Interviewer: The target is dynein light chain roadblock-type 2 from Caligus.

Target sequence: MMLVEEMEEKFNRIVSHTRNEDVLGGLIIDEEGSVIKSSLDNKLTETYADFLAELVGSARKLFKNIEDDVTFLRYSTKKFNVMIALDKNFLFIVLTSSYIVASN

Starting minibinder: RRRRRRRRRRRRRRASLVEALRRYGQRTVNRALDRYERLMRRYPAGLRPPPPPQSPGEIVIEIYVERPNSDEPRVVRLRLRLRRR

Computed backbone of the complex, before any changes:
Amino acid sequence: MMLVEEMEEKFNRIVSHTRNEDVLGGLIIDEEGSVIKSSLDNKLTETYADFLAELVGSARKLFKNIEDDVTFLRYSTKKFNVMIALDKNFLFIVLTSSYIVASN
Amino acid sequence: RRRRRRRRRRRRRRASLVEALRRYGQRTVNRALDRYERLMRRYPAGLRPPPPPQSPGEIVIEIYVERPNSDEPRVVRLRLRLRRR
Repeated sequence: MMLVEEMEEKFNRIVSHTRNEDVLGGLIIDEEGSVIKSSLDNKLTETYADFLAELVGSARKLFKNIEDDVTFLRYSTKKFNVMIALDKNFLFIVLTSSYIVASN
Repeated sequence: RRRRRRRRRRRRRRASLVEALRRYGQRTVNRALDRYERLMRRYPAGLRPPPPPQSPGEIVIEIYVERPNSDEPRVVRLRLRLRRR
């Protein structure tokens, strides 16, 4: 009730407040791809949630036999830089613009 | 003519936070949001940018792997090629 509102406000503040114009939005999903919170539009949210949950699952499989933990994953496309922090059952995703960071 | 595409499973975007609180608990979700805040603060200050795209249709994925017997994470790079359109 009050807790949900508090967490939504915290998420919104995190995404929008950073004094960083490069950030396009954020997304929190669980390891099954269920969307916990998103500031992206619905199409981007659905596309990235499914894709990134699967990508992270595959990455974890690559290192499962050697007992290493995947903690962070990032990549760039022509449009976006994608950064994914992993903590237990959650994926924390930040999308930023791929054009030069020096853009003002 | 019936449109099946509008009957796709409804996404539970807003209900997902409520579900996450039930499934994982308030303490866990709060900790996750705190870690997300730290990630957002580190990006402008300390993370090296990923390498720029080297060629059309190529993506380089950097995977950071924590090792129990090392102070530094291992970085593994995977190169993916997208199909030609």

Designer: All structures and binding outcomes here are computed, not measured.

Interviewer: What do Arg48Gln, Glu62Asn and Glu66Leu do to the binder?

Designer: They are expected to leave affinity about level. Position 62 loses its salt bridge to target Arg74, and 48 its hold on that residue. Strand positions 62 and 66 keep their backbone hydrogen bonds, which may matter more.

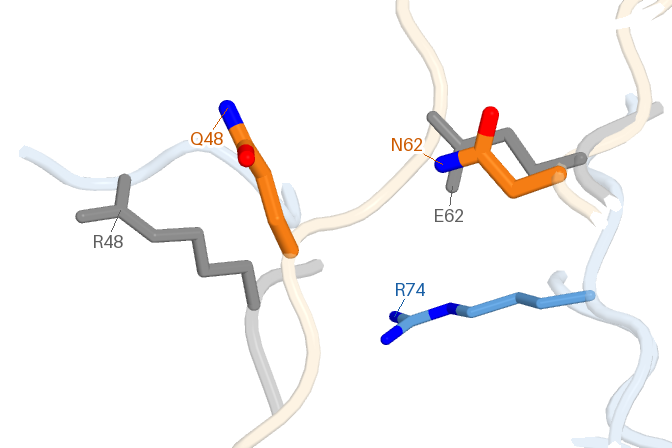
Glu62Asn and Arg48Gln near target Arg74, with old side chains gray, new ones orange and target residues blue. Throughout, dashed lines are the polar contacts of just the one model drawn; the discussion ignores those that don't recur across predictions.

Interviewer: Next come Arg14Asp, Ala20Arg and Val29Ile.

Designer: The step ties with its parent in silico. In the second helix, Ile29 reaches beyond target Met7 to Ile28 and Phe90, but Arg20 gives up alanine's contact with target Ile36, perhaps cancelling any gain.

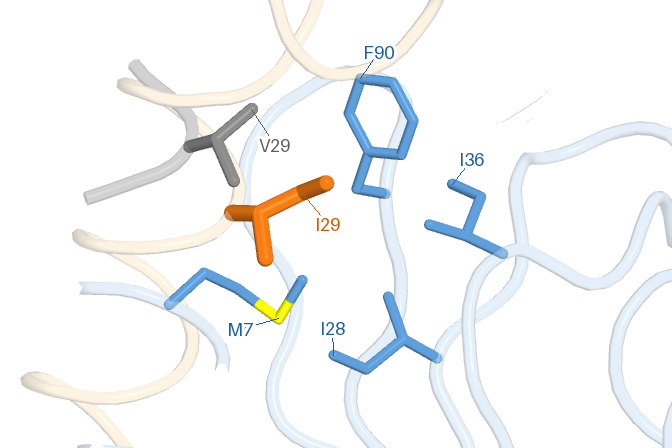
Val29Ile with target Met7, Ile28, Ile36 and Phe90.

Interviewer: And Ala32Gly, Pro49Met and Arg67Glu?

Designer: Predicted stability hardly moves. Loop residue Met49 settles against target Arg74 and Asn81, while Gly32 loosens from target Phe90 and Phe92, and Glu67 leaves the like-charged target Asp68.

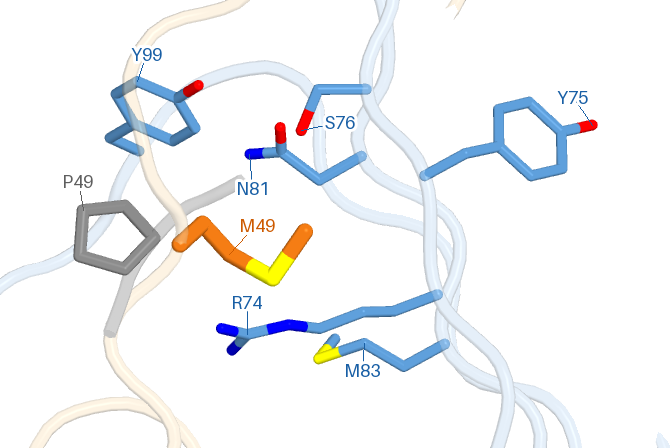
Pro49Met with target residues including Arg74 and Asn81.

Interviewer: How about Arg12Gly, Ser16Ala and Leu21Lys?

Designer: They are expected neither to help nor to hurt. Ala16 meets target Ile36, while Lys21 abandons target Leu3, Val4 and Met7, suggesting that this first-helix contact is dispensable.

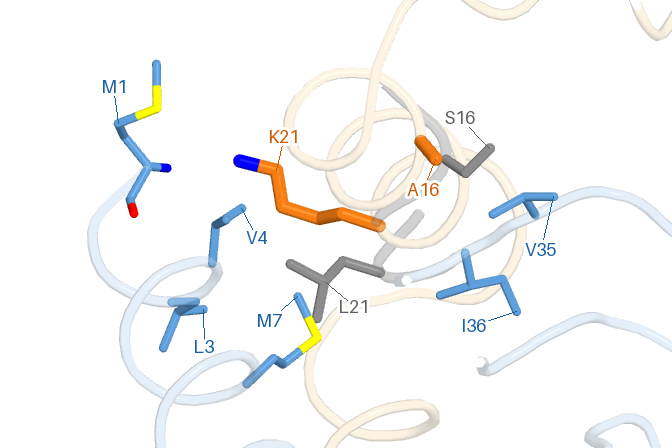
Leu21Lys and Ser16Ala with target Leu3, Val4, Met7 and Ile36.

Interviewer: What follows from Arg11Glu, Arg23Lys and Tyr64Met?

Designer: Little change in predicted affinity. Lys23 preserves the salt bridges to target Asp30 and Glu32. Met64 loses target Arg74 but keeps the strand pairing and packing against target Phe72, so the ring seems optional.

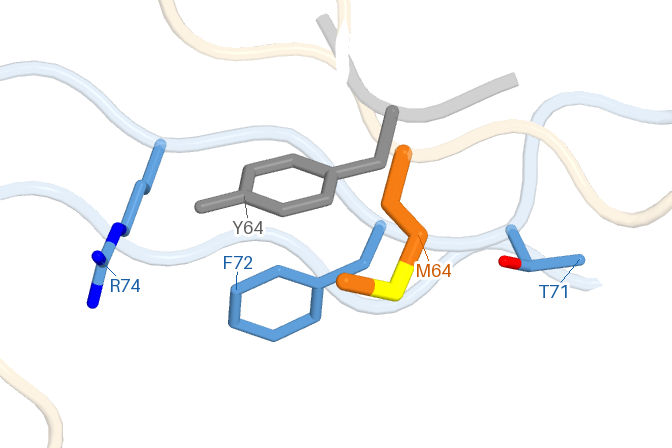
Tyr64Met with target Thr71, Phe72 and Arg74.

Interviewer: Take Leu21Tyr, Tyr43Leu and Val65Asn.

Designer: This step underperforms in silico, and the binder cannot be placed reliably. Val65 lies against target Phe63 in the parent, so polar asparagine may suit it poorly, but the other edits could also be responsible.

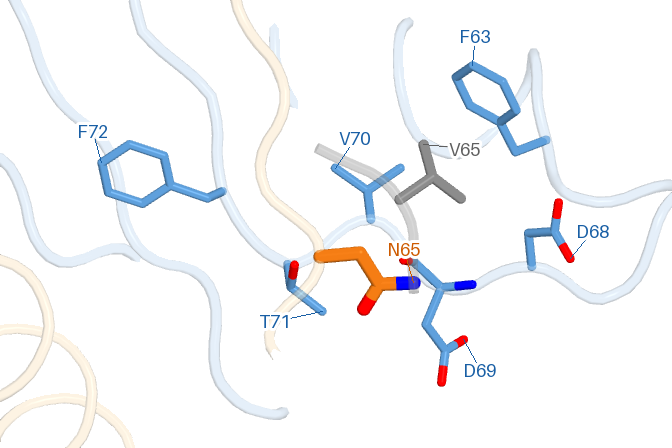
Val65Asn, overlaid on the earlier pose, near target Phe63 and Asp68.

Interviewer: What about Ser16Asn, Leu21Phe and Arg31Lys?

Designer: They perform like the parent in silico. Asn16 adds a backbone hydrogen bond to target Ile36, and Phe21 keeps target Val4 and Met7 but loses Leu3. The starting design remains the parent.

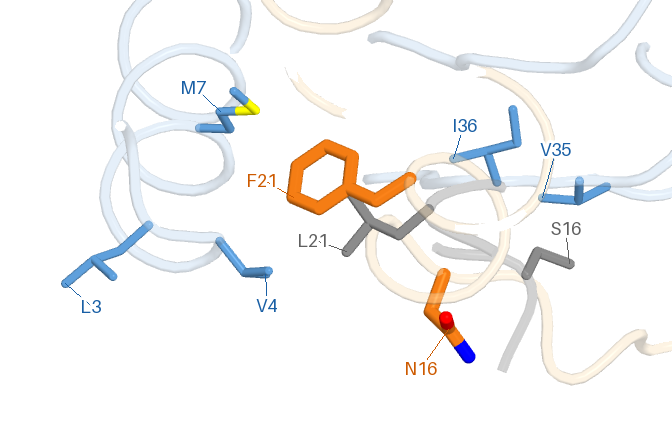
Leu21Phe and Ser16Asn with target Leu3, Val4, Met7 and Ile36.

Interviewer: Now Tyr36Ala, Ile61Leu and Arg67Lys.

Designer: These are predicted to stabilize the complex greatly, and all carry forward. Ala36 keeps only target Phe92, dropping Ile14 and Val94, while binder Met40, one helical turn along, gains target Phe72 and Met83. Removing tyrosine may let the helix seat better, though no edit is isolated. Leu61 still covers target Leu55 and Tyr75, and Lys67 only grazes target Asp68.

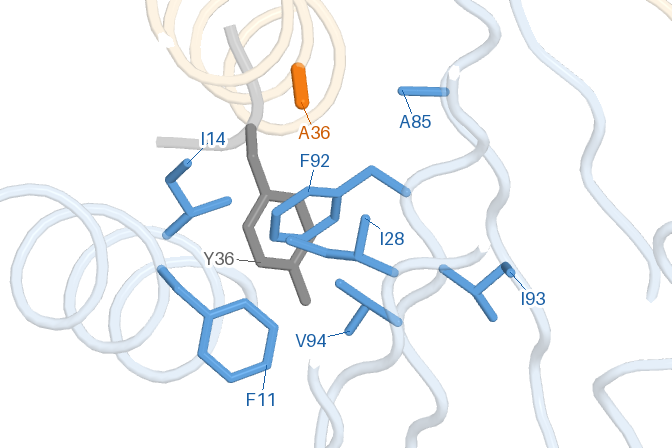
Tyr36Ala with target residues including Ile14, Phe92 and Val94.

Interviewer: From that parent, what of Arg13Lys, Ser16Arg and Leu33Glu?

Designer: They are expected to reduce affinity sharply. Glu33 loses target Met7 and puts a charge against target Ile28 and Phe92, probably a costly burial. Arg16 hydrogen-bonds to target Asn42, but neighboring Ala15 loses its backbone pairing with target Val35, another possible cause.

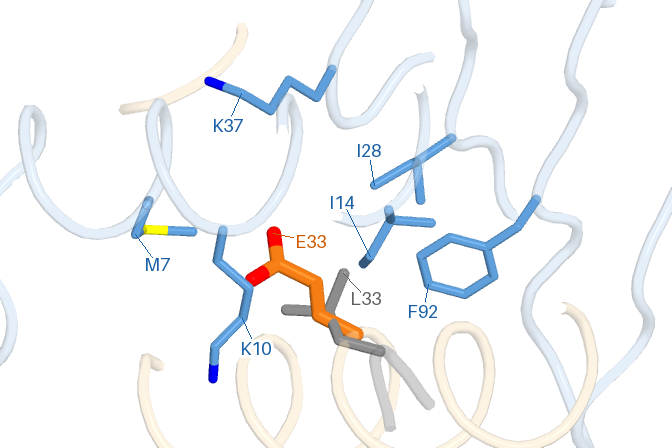
Leu33Glu with target Met7, Lys10, Ile28 and Phe92.

Interviewer: And Leu17Arg, Met40Glu and Leu47Tyr?

Designer: They underperform badly in silico, with no trustworthy binding pose. In the parent, Met40 fills a hydrophobic pocket including target Ile14, Phe72, Met83 and Val94, while Leu17 rests on target Met7 and Ile36. A charge at either site could plausibly disrupt packing.

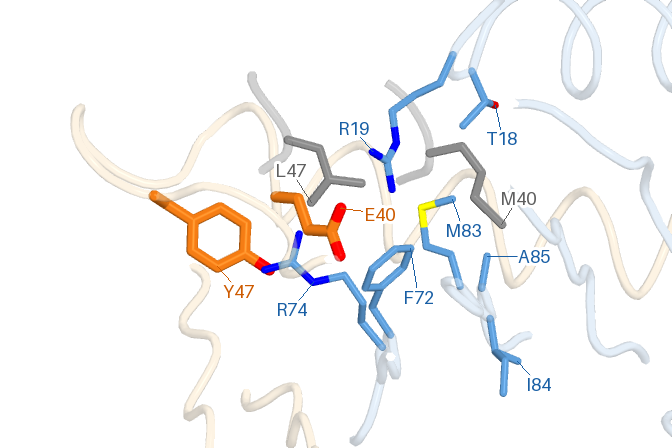
Met40Glu and Leu47Tyr, overlaid on the earlier pose, near target Phe72, Arg74 and Met83.

Interviewer: What happens with Arg31Asn, Arg35Lys and Ile59Asn?

Designer: Expected affinity holds steady. Asn31 forfeits a salt bridge to target Asp87, Lys35 keeps the hydrogen bond to target Leu86's backbone, and Asn59 adds one to target Tyr75. Position 59 apparently tolerates polarity.

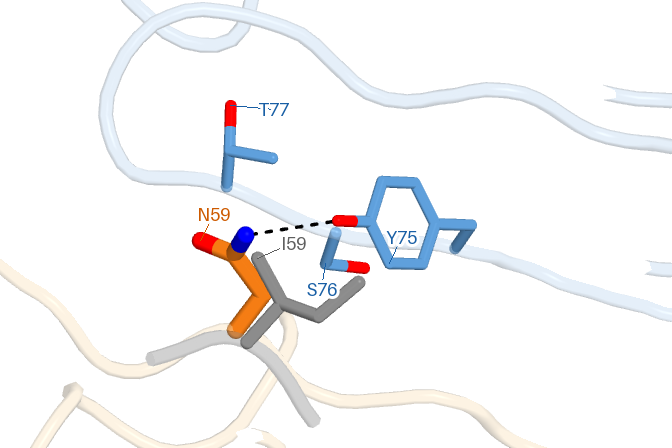
Ile59Asn with target Tyr75, Ser76 and Thr77.

Interviewer: Consider Leu33Phe, Met40Phe and Ile59Ala.

Designer: The step outperforms in silico and becomes the parent. Phe33 adds target Ile28 to leucine's contacts, and Phe40 occupies much the same pocket as methionine. Rigid aromatic rings may fill this nonpolar surface more snugly, though the credit cannot be divided. Ala59 still touches target Tyr75.

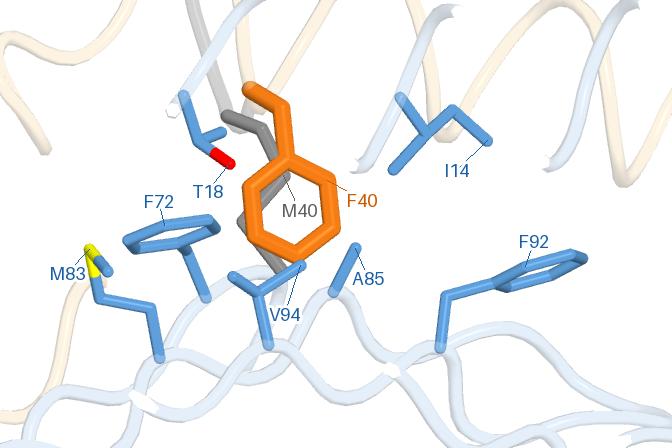
Met40Phe with target Ile14, Phe72, Met83, Phe92 and Val94.

Interviewer: Then Arg12Val, Ala59Leu and Ile63Val?

Designer: The complex is predicted to be about as stable. Val12 gives up arginine's hydrogen bonds and its salt bridge to target Asp50, while Leu59 gains target Leu55 and Val63 stays against target Phe63. Either the changes offset each other or those loop bonds contribute little.

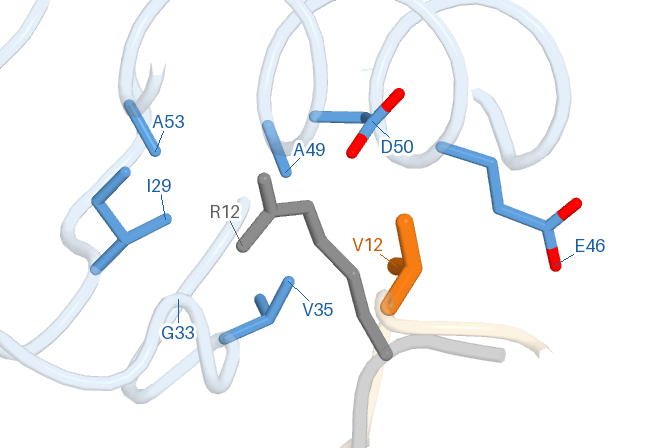
Arg12Val with target residues including Glu46, Ala49 and Asp50.

Interviewer: How do Leu21Phe, Arg23Gln and Val76Gly fare?

Designer: They are expected to hurt. Gln23 trades a salt bridge with target Glu32 for a hydrogen bond. Gly76 loses target Phe63, and glycine may also loosen the second strand. Phe21 adds target Met7 and was tolerated earlier, making it a less likely cause.

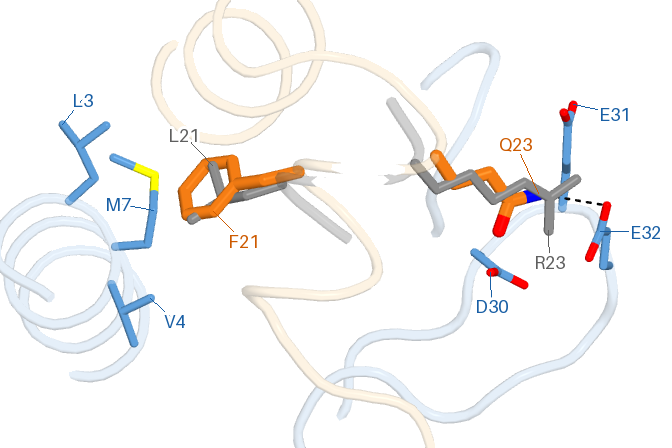
Leu21Phe and Arg23Gln with target Leu3, Val4, Met7 and Glu32.

Interviewer: What about Leu17Ile, Glu62Asp and Val65Leu?

Designer: These are expected to enhance affinity, giving a new parent. Leu65 adds target Val70 to its contacts with Phe63 and Asp68, a plausible hydrophobic gain. Ile17 loses target Ile36 but keeps Val4, Met7 and Glu8. Asp62 retains only backbone pairing with target Arg74, again suggesting that salt bridge is expendable.

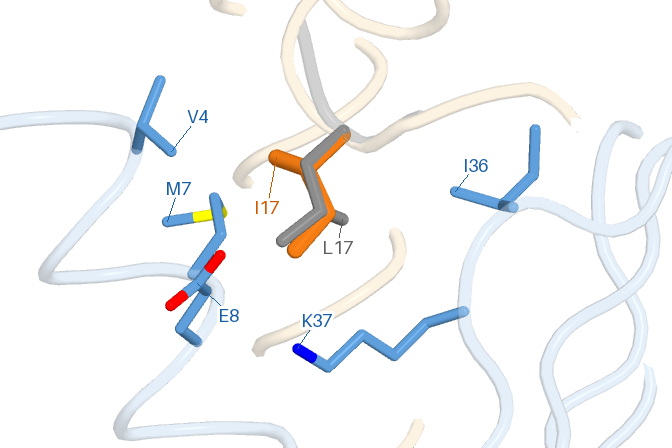
Leu17Ile with target Val4, Met7, Glu8 and Ile36.

Interviewer: Next, Ala15Met, Ser16Gly and Thr28Glu.

Designer: They are predicted to destabilize the complex. Met15 gains target Ser34 and Gly16 pairs with target Val35's backbone, but binder Arg12 slips from target Val35 and Glu46. Glu28 merely brushes target Phe90. The contacts offer no clear explanation.

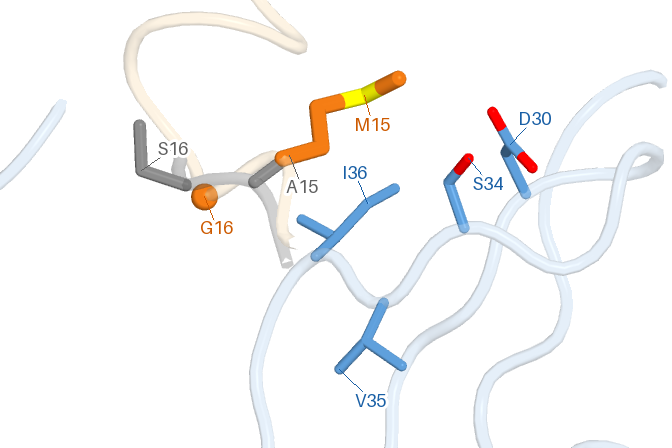
Ala15Met and Ser16Gly with target Ser34, Val35 and Ile36.

Interviewer: And Ile17Val, Asn30Tyr and Asp34Glu?

Designer: They match the parent in silico, so it stays. Val17 keeps isoleucine's contacts. Positions 30 and 34 lose their polar bonds to target Lys10, but binder Glu37 forms a salt bridge there, possibly compensating.

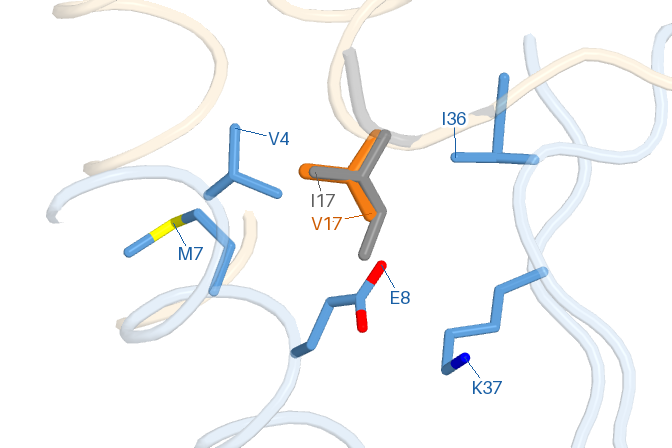
Ile17Val with target Val4, Met7 and Glu8.

Interviewer: Which design is best overall?

Designer: The one carrying Leu17Ile, Leu33Phe, Tyr36Ala, Met40Phe, Ile59Ala, Ile61Leu, Glu62Asp, Val65Leu and Arg67Lys. It far outperforms the start in silico, with a confidently predicted interface.

Final sequence: RRRRRRRRRRRRRRASIVEALRRYGQRTVNRAFDRAERLFRRYPAGLRPPPPPQSPGEAVLDIYLEKPNSDEPRVVRLRLRLRRR

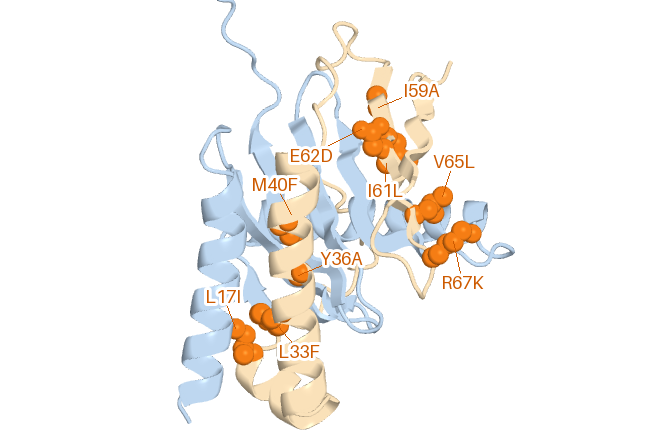
The final complex, target pale blue and binder pale orange, with side chains that differ from the start as orange spheres.

Interviewer: So what does this target want from a binder?

Designer: The predictions favor a helix with large hydrophobic side chains at 33 and 40 and a small one at 36, covering the target surface around Ile28, Phe72, Met83 and Phe92. They also favor a strand pairing with target residues 69 to 76, with aliphatic side chains at binder 61, 63 and 65 facing target Leu55, Phe63 and Val70. Binder 17 suits an aliphatic residue against target Val4 and Met7, and 23 a positive charge near target Asp30 and Glu32. Positions 21, 59 and 62 are more forgiving.

Since the edits come in groups, the warnings are inferences: avoid charges at binder 17, 33 and 40, a polar residue at 65, and glycine at 76.